The target is a gene transfer agent protein from Hyphomicrobiales, possibly a single domain of it. Its site is a face of strands with adjoining loops and the N-terminus.

Target sequence: MSHPSAELQTTILGALTADAALTKLLGGPKIFDRVPERASFPYLTLGRTAVIDWSTGTEDGAEHILTLHVWAKGGSKQETYEIMDKIAGRLNDASLPLETHRLVNLRLQFAEARQEPDSPAYHGILRFRAVTEPLAS

Starting antibody Fv: VH: QVQLQQSGAELMKPGASVKISCKATGYTFYVYFMAWVKQRPGHGLEWIGEIDPVLGYTNYNEKFKGKATFTADTSSNTAYMQLSSLTSEDSAVYYCARLDLDDVRLDYWGQGTTLTVSS VL: DIQMTQTTSSLSASLGDRVTISCRASQDIDDYLNWYQQKPDGTVKLLIYYADELYSGVPSRFSGSGSGTDYSLTISNLEQEDIATYFCQQSYIARLTFGGGTKLEIK

Structure prediction before any mutation:
Amino acid sequence: MSHPSAELQTTILGALTADAALTKLLGGPKIFDRVPERASFPYLTLGRTAVIDWSTGTEDGAEHILTLHVWAKGGSKQETYEIMDKIAGRLNDASLPLETHRLVNLRLQFAEARQEPDSPAYHGILRFRAVTEPLAS
Amino acid sequence: QVQLQQSGAELMKPGASVKISCKATGYTFYVYFMAWVKQRPGHGLEWIGEIDPVLGYTNYNEKFKGKATFTADTSSNTAYMQLSSLTSEDSAVYYCARLDLDDVRLDYWGQGTTLTVSS
Amino acid sequence: DIQMTQTTSSLSASLGDRVTISCRASQDIDDYLNWYQQKPDGTVKLLIYYADELYSGVPSRFSGSGSGTDYSLTISNLEQEDIATYFCQQSYIARLTFGGGTKLEIK
Repeated sequence: MSHPSAELQTTILGALTADAALTKLLGGPKIFDRVPERASFPYLTLGRTAVIDWSTGTEDGAEHILTLHVWAKGGSKQETYEIMDKIAGRLNDASLPLETHRLVNLRLQFAEARQEPDSPAYHGILRFRAVTEPLAS
Repeated sequence: QVQLQQSGAELMKPGASVKISCKATGYTFYVYFMAWVKQRPGHGLEWIGEIDPVLGYTNYNEKFKGKATFTADTSSNTAYMQLSSLTSEDSAVYYCARLDLDDVRLDYWGQGTTLTVSS
Repeated sequence: DIQMTQTTSSLSASLGDRVTISCRASQDIDDYLNWYQQKPDGTVKLLIYYADELYSGVPSRFSGSGSGTDYSLTISNLEQEDIATYFCQQSYIARLTFGGGTKLEIK
């Protein structure tokens, strides 16, 4: 059985890459799990997620905390937030198909952006909480 | 330039409570969780739990529920762990460590706080 | 809980040696395995994450390997500053657990 966070990451990257409005704002399908050496702004990255198991339950489910990073060139705070709004609209409460798990819910918990110190980049953070359950057992 | 500065060593009596601080500098505090780790001689490292410093979400190791309480203050970029009803079993070095959720790793650690509980 | 086992608690080696430290998980942890260095003064640093990824600023003589339940940390060209205790730690589930540690000494 693959780690439920790996399935979730793959499915989220696929859903964002397939979103026409988002990819238009980015100037291409610039959604990565690791930043390429020469990525141009703007782009998104999604790291591996933290799995928070139910500590007291006999439940088979898993709770995940995941973070998406929006990287944009300075000079327009509005561009960064516009991209973040599209991400939130696509993912919050989304129904996303997984292979060996079911996505029970996906909720936006936190979003913030600021200009990086000593850099022309704007950095947006979106943090989501997800709950997954194994399919057949 | 990331630094986690912990409060100093504590000598406490059984039954008391203590609050250990961890001041973070050199990074954006709300991007990361803060974890707490206990180290006793002969017992290795034990994860106590973690806190989301913005939303206040906590996750405790069952072993430490009722013993440890986490709080955080985003205005001072400081995380806190309170240990209650101290016993000699609580004598240890306690670390705070920054939890990077992207790869689930403790990438920067405080210097440690030695707690001694003796009558 | 996932139990992490480092069967070698203490290891002696000479400067310049290549040293391998082993770590075994009680179940498959899908490369969610980190390595930490604790110096004698208590300072702890992350060395390797996700089984084989070198953390920024860590000398390239450190490397990680393994999969499934069996993982290793390798130190090539051992230096005096590598005297420390090395801990593995799983991050497959949120209740993080550490190995018992392997103390490395220079003979």

Numbering is sequential along each chain, and antibody residues are marked heavy-chain or light-chain. All structures and binding effects come from computation, not experiment. Each candidate is compared with the template, the best design so far.

The first candidate, heavy-chain Val31Tyr + Tyr57Asp + Leu99Phe + light-chain Ala94Ser, is predicted to improve binding and becomes the template. In CDR-H1, heavy-chain Tyr31 preserves packing on target Ile125 and a backbone hydrogen bond to Arg127. Heavy-chain Asp57 gives up target Ile52, which heavy-chain Asn59 now meets, while heavy-chain Phe99 has no stable contact. Light-chain Ser94 keeps the backbone pairing with target Val51, and light-chain Asp28 gains a hydrogen bond to target Met1. No single substitution can be credited.

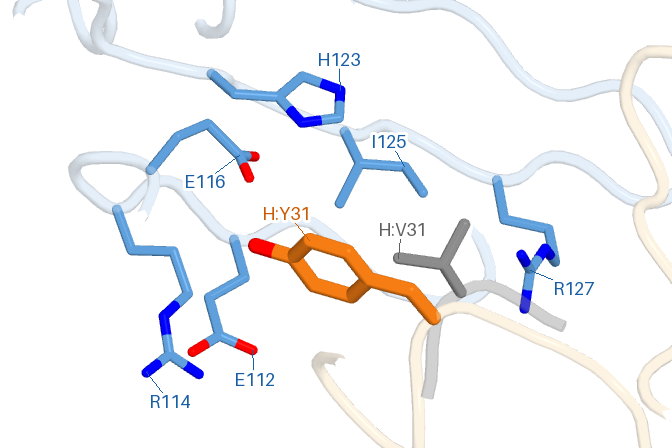
Heavy-chain Val31Tyr (old side chain gray, new orange) with target Ile125 and Arg127 (blue). These views use one predicted model apiece and draw its polar contacts as dashes; the discussion ignores those that don't recur across predictions.

Heavy-chain Asn59His + light-chain Asp28Lys ranks about level and is not retained. Histidine in CDR-H2 still packs against target Ile52. Lysine in CDR-L1 loses the hydrogen bond to the target Met1 backbone, suggesting that this bond is dispensable.

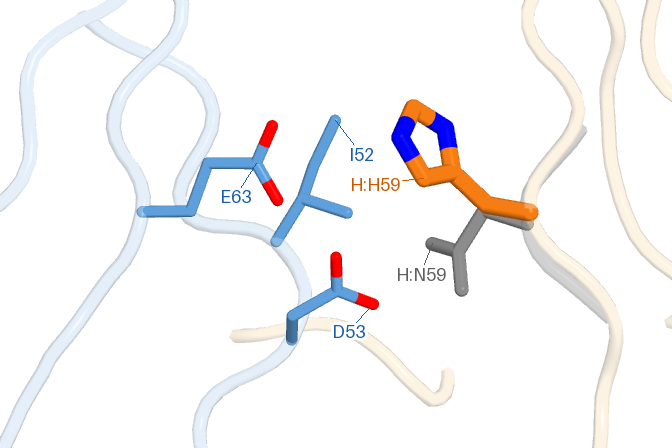
Heavy-chain Asn59His with target Ile52, Asp53 and Glu63.

Heavy-chain Tyr30His + Asp103Glu is expected to enhance affinity and becomes the template. Histidine hydrogen-bonds to target Glu112 as tyrosine did, and glutamate in CDR-H3 maintains the salt bridge to target Arg48. The new contact lies elsewhere, a salt bridge from heavy-chain Asp57 to target Arg129, which may contribute.

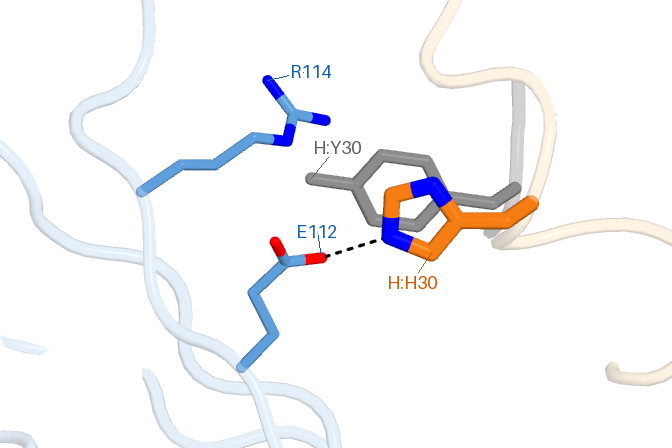
Heavy-chain Tyr30His with target Glu112 and Arg114.

With heavy-chain Tyr31Val + Phe33Tyr + light-chain Ile93Tyr + Ser94Leu, the modelled interface deteriorates. In the template, heavy-chain Tyr31 reaches target Phe110 and hydrogen-bonds to Glu112; valine does neither. Heavy-chain residue 33 shifts from target Ile65 to Arg127. Extra CDR-L3 packing on target Pro4, Ala50 and Ile52 apparently fails to compensate.

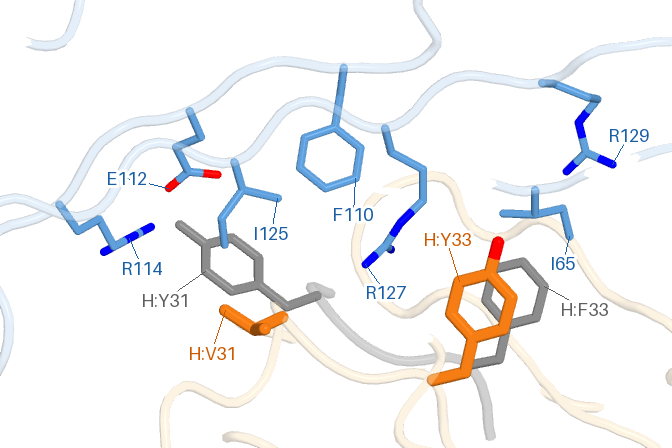
Heavy-chain Tyr31Val + Phe33Tyr with target Ile65, Phe110, Glu112 and Arg127.

Heavy-chain Val54Ala + Leu101Met leaves predicted binding essentially unchanged, so the template stands. Alanine still contacts target Phe110. In CDR-H3, methionine trades target Ile65 for Ala50 while staying against Arg127, suggesting that another flexible hydrophobic side chain fits here.

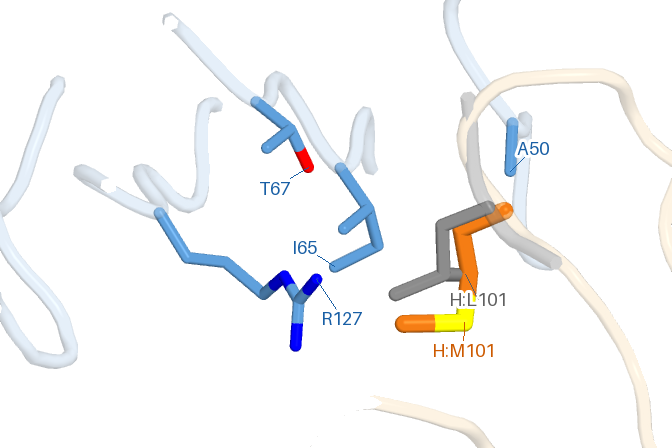
Heavy-chain Leu101Met with target Ala50, Ile65 and Arg127.

Heavy-chain Leu55Asn is superior by the score and is carried forward. Leucine packed on target Gln109, whereas asparagine only grazes Gln109 and Arg129. However, heavy-chain Asp52 now hydrogen-bonds to target Gln109, and heavy-chain Val54 packs against it. A small polar residue may let CDR-H2 settle better on this polar patch.

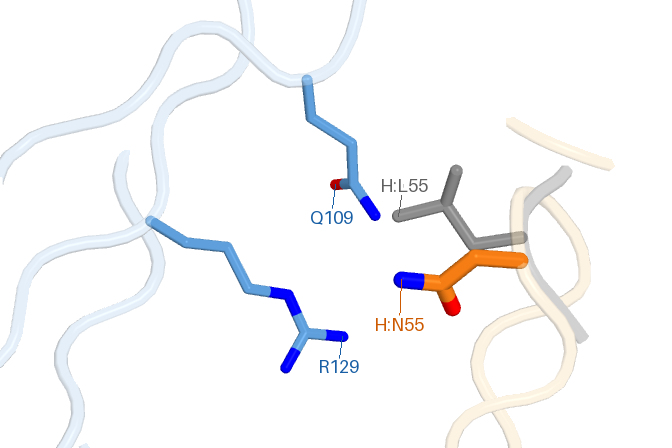
Heavy-chain Leu55Asn with target Gln109 and Arg129.

Light-chain Tyr32Ile is predicted to impair binding. The CDR-L1 tyrosine lies against target His3 and Arg48, while isoleucine only brushes His3. Heavy-chain Val104 also loses target Arg48. A broad aromatic ring probably suits these flat imidazole and guanidinium groups better than a short branched chain.

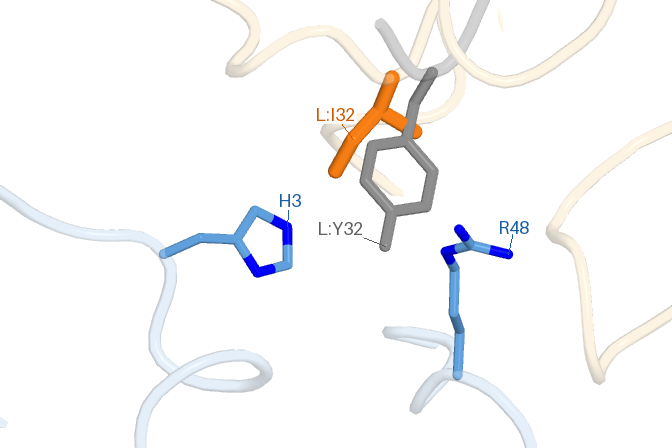
Light-chain Tyr32Ile with target His3 and Arg48.

Heavy-chain Leu101Trp ranks far lower. Tryptophan retains leucine's contacts with target Ile65 and Arg127 and adds Leu66 and Thr67, but heavy-chain Val104 leaves target Arg48. The bulky indole may displace CDR-H3 despite touching more of the target.

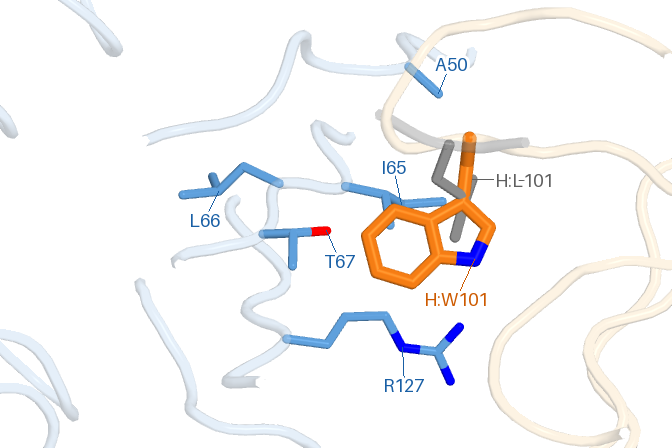
Heavy-chain Leu101Trp with target Ile65, Leu66, Thr67 and Arg127.

Heavy-chain Tyr32Leu is expected to reduce affinity. Both residues make only marginal contact with target Arg127, so direct contacts do not explain the result. Heavy-chain Val54 and Asp57 lose target Gln109 and Arg129, respectively, hinting that this CDR-H1 tyrosine supports the neighboring loop.

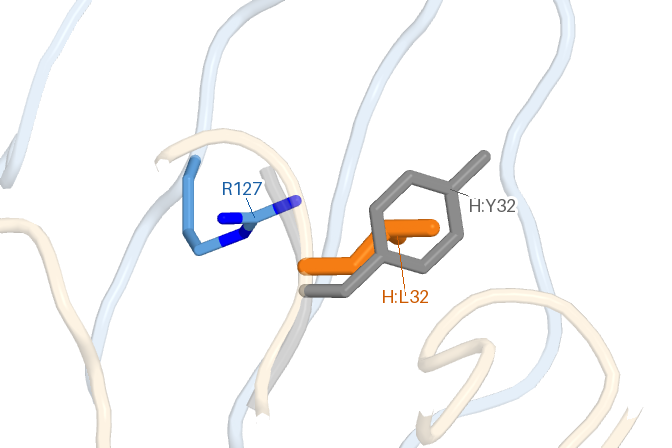
Heavy-chain Tyr32Leu with target Arg127.

Heavy-chain Leu101Glu + light-chain Ser91Tyr is markedly inferior by the score. The complex cannot be placed reliably, so the new contacts are unknown. A charge where leucine met target Ile65 could be costly, as could a large ring where serine skimmed target His3, but the effects cannot be separated.

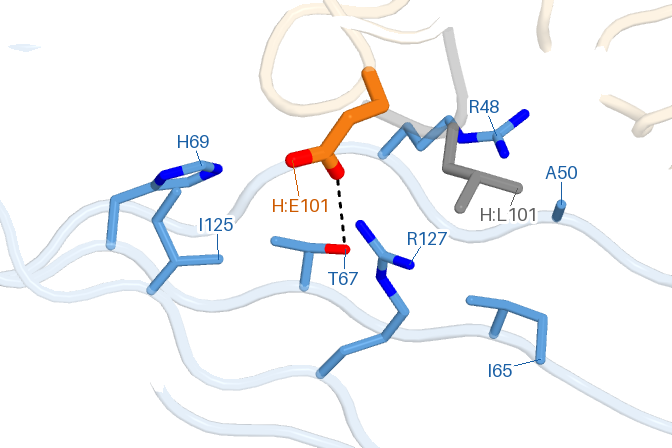
Heavy-chain Leu101Glu with target Ala50, Ile65 and Arg127.

For heavy-chain Asn59Trp + Glu103Phe, the modelled interface deteriorates. Tryptophan improves on asparagine's faint contact with target Ile52 and hydrogen-bonds to Glu63. Phenylalanine, however, forfeits the salt bridge to target Arg48, and heavy-chain Asp52 loses its bonds to target Gln109 and Arg129. These polar losses plausibly outweigh the gains.

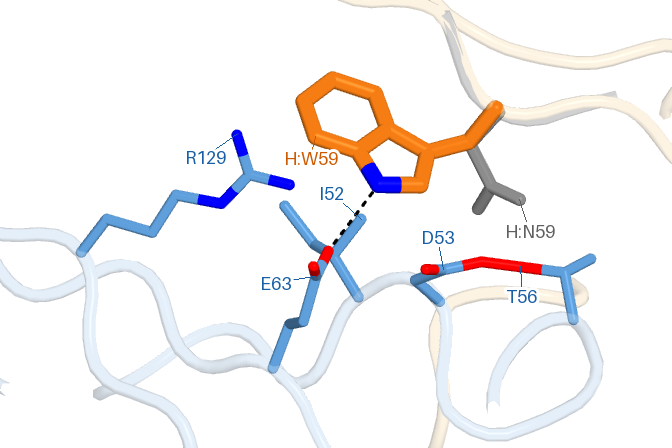
Heavy-chain Asn59Trp with target Ile52 and Glu63.

Heavy-chain Tyr31His scores on a par with the template and is not adopted. Histidine reproduces the packing on target Phe110 and Ile125, the hydrogen bond to Glu112 and the backbone bond to Arg127. Either hydrogen-bonding ring appears adequate.

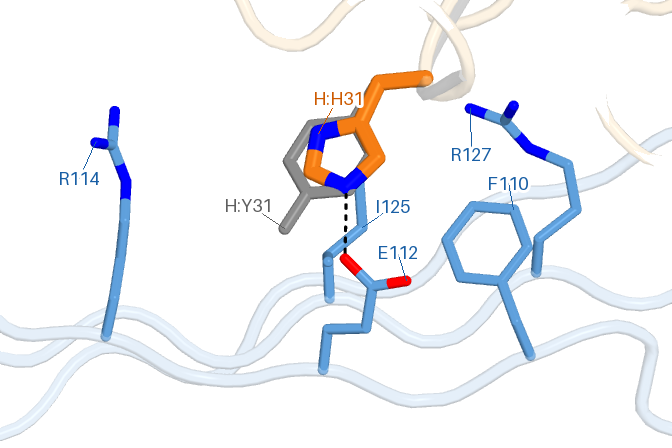
Heavy-chain Tyr31His with target Phe110, Glu112, Ile125 and Arg127.

Heavy-chain Tyr31Val + Val54Leu + Glu103Tyr + light-chain Ile93Val ranks lower. Heavy-chain Val31 makes neither of tyrosine's hydrogen bonds, heavy-chain Leu54 loses target Gln109, and heavy-chain Tyr103 cannot replace the salt bridge to target Arg48. Light-chain residue 93 moves from target Val51 and Asp53 to Trp54 and Ser55. The binder seems to shift, with no one substitution identifiable as the cause.

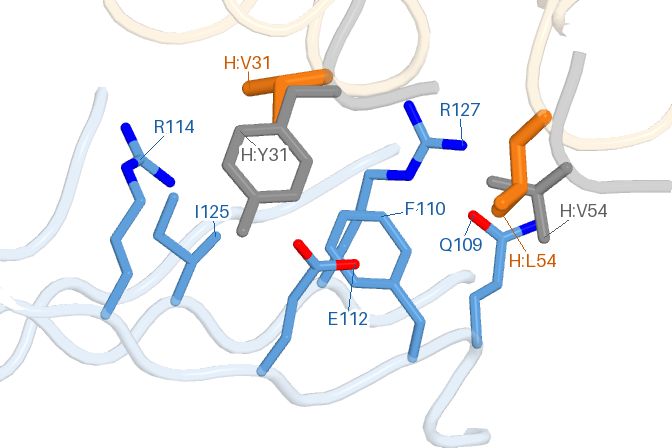
Heavy-chain Tyr31Val + Val54Leu with target Gln109, Phe110, Glu112 and Arg127.

Heavy-chain His30Tyr + Val54Leu + Asn55Leu + Asp57Asn is predicted to impair binding. Heavy-chain Tyr30 keeps the bond to target Glu112, but neutral heavy-chain Asn57 loses the salt bridge to target Arg129. Heavy-chain Leu55 again packs on target Gln109, while heavy-chain residues 52 and 54 lose it. This pattern is consistent with a preference for a polar CDR-H2.

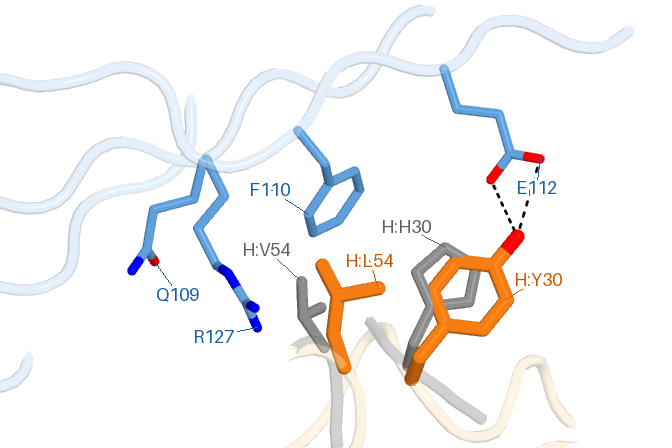
Heavy-chain His30Tyr + Val54Leu with target Gln109, Phe110 and Glu112.

Heavy-chain Glu103Asp has no appreciable effect on expected affinity, and glutamate stays. Both acids form the salt bridge to target Arg48, so charge seems to matter more than length. This also hints that Tyr30His drove the earlier gain from that heavy-chain pair.

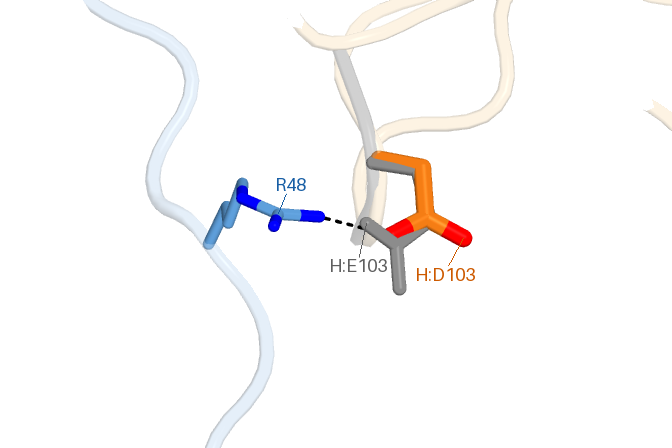
Heavy-chain Glu103Asp with target Arg48.

The best design carries heavy-chain Tyr30His + Val31Tyr + Leu55Asn + Tyr57Asp + Leu99Phe + Asp103Glu + light-chain Ala94Ser. It ranks far higher than the starting antibody, and its interface is predicted with moderate confidence.

Final sequence: VH: QVQLQQSGAELMKPGASVKISCKATGYTFHYYFMAWVKQRPGHGLEWIGEIDPVNGDTNYNEKFKGKATFTADTSSNTAYMQLSSLTSEDSAVYYCARFDLDEVRLDYWGQGTTLTVSS VL: DIQMTQTTSSLSASLGDRVTISCRASQDIDDYLNWYQQKPDGTVKLLIYYADELYSGVPSRFSGSGSGTDYSLTISNLEQEDIATYFCQQSYISRLTFGGGTKLEIK

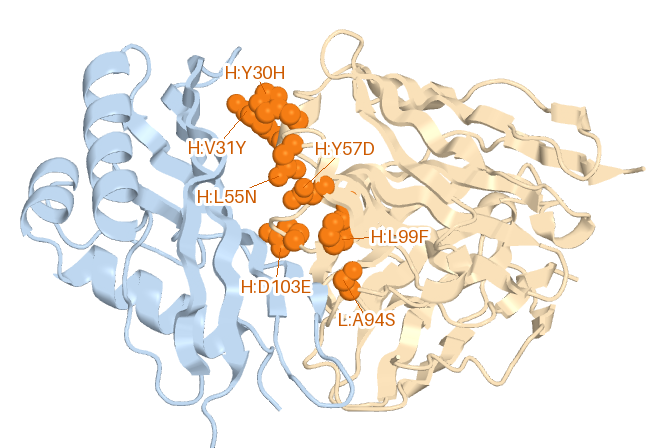
The final complex, with the target pale blue, the binder pale orange and side chains that differ from the start as orange spheres.

The predictions favor acids facing the target's arginines: heavy-chain Asp52 and Asp57 at Arg129, and either acid at heavy-chain 103 for Arg48. Around target Phe110, Glu112 and Ile125, they favor histidine at heavy-chain 30 and tyrosine or histidine at heavy-chain 31. Heavy-chain 101 suits a moderate-sized hydrophobic residue near target Ile65, and heavy-chain 55 a small polar one beside target Gln109. Tyrosine is preferred at light-chain 32, against target His3 and Arg48, and at heavy-chain 32, probably as structural support. The backbones of heavy-chain Asp102 and light-chain Ser94 pair with target Arg48 and Val51, further anchoring the modelled complex.

The predictions argue against tryptophan at heavy-chain 101 and against aliphatic replacement of either Tyr32. Less certainly, because they appear only in combinations, they disfavor valine at heavy-chain 31, leucine at heavy-chain 54, a charge at heavy-chain 101 and loss of the acids at heavy-chain 57 and 103.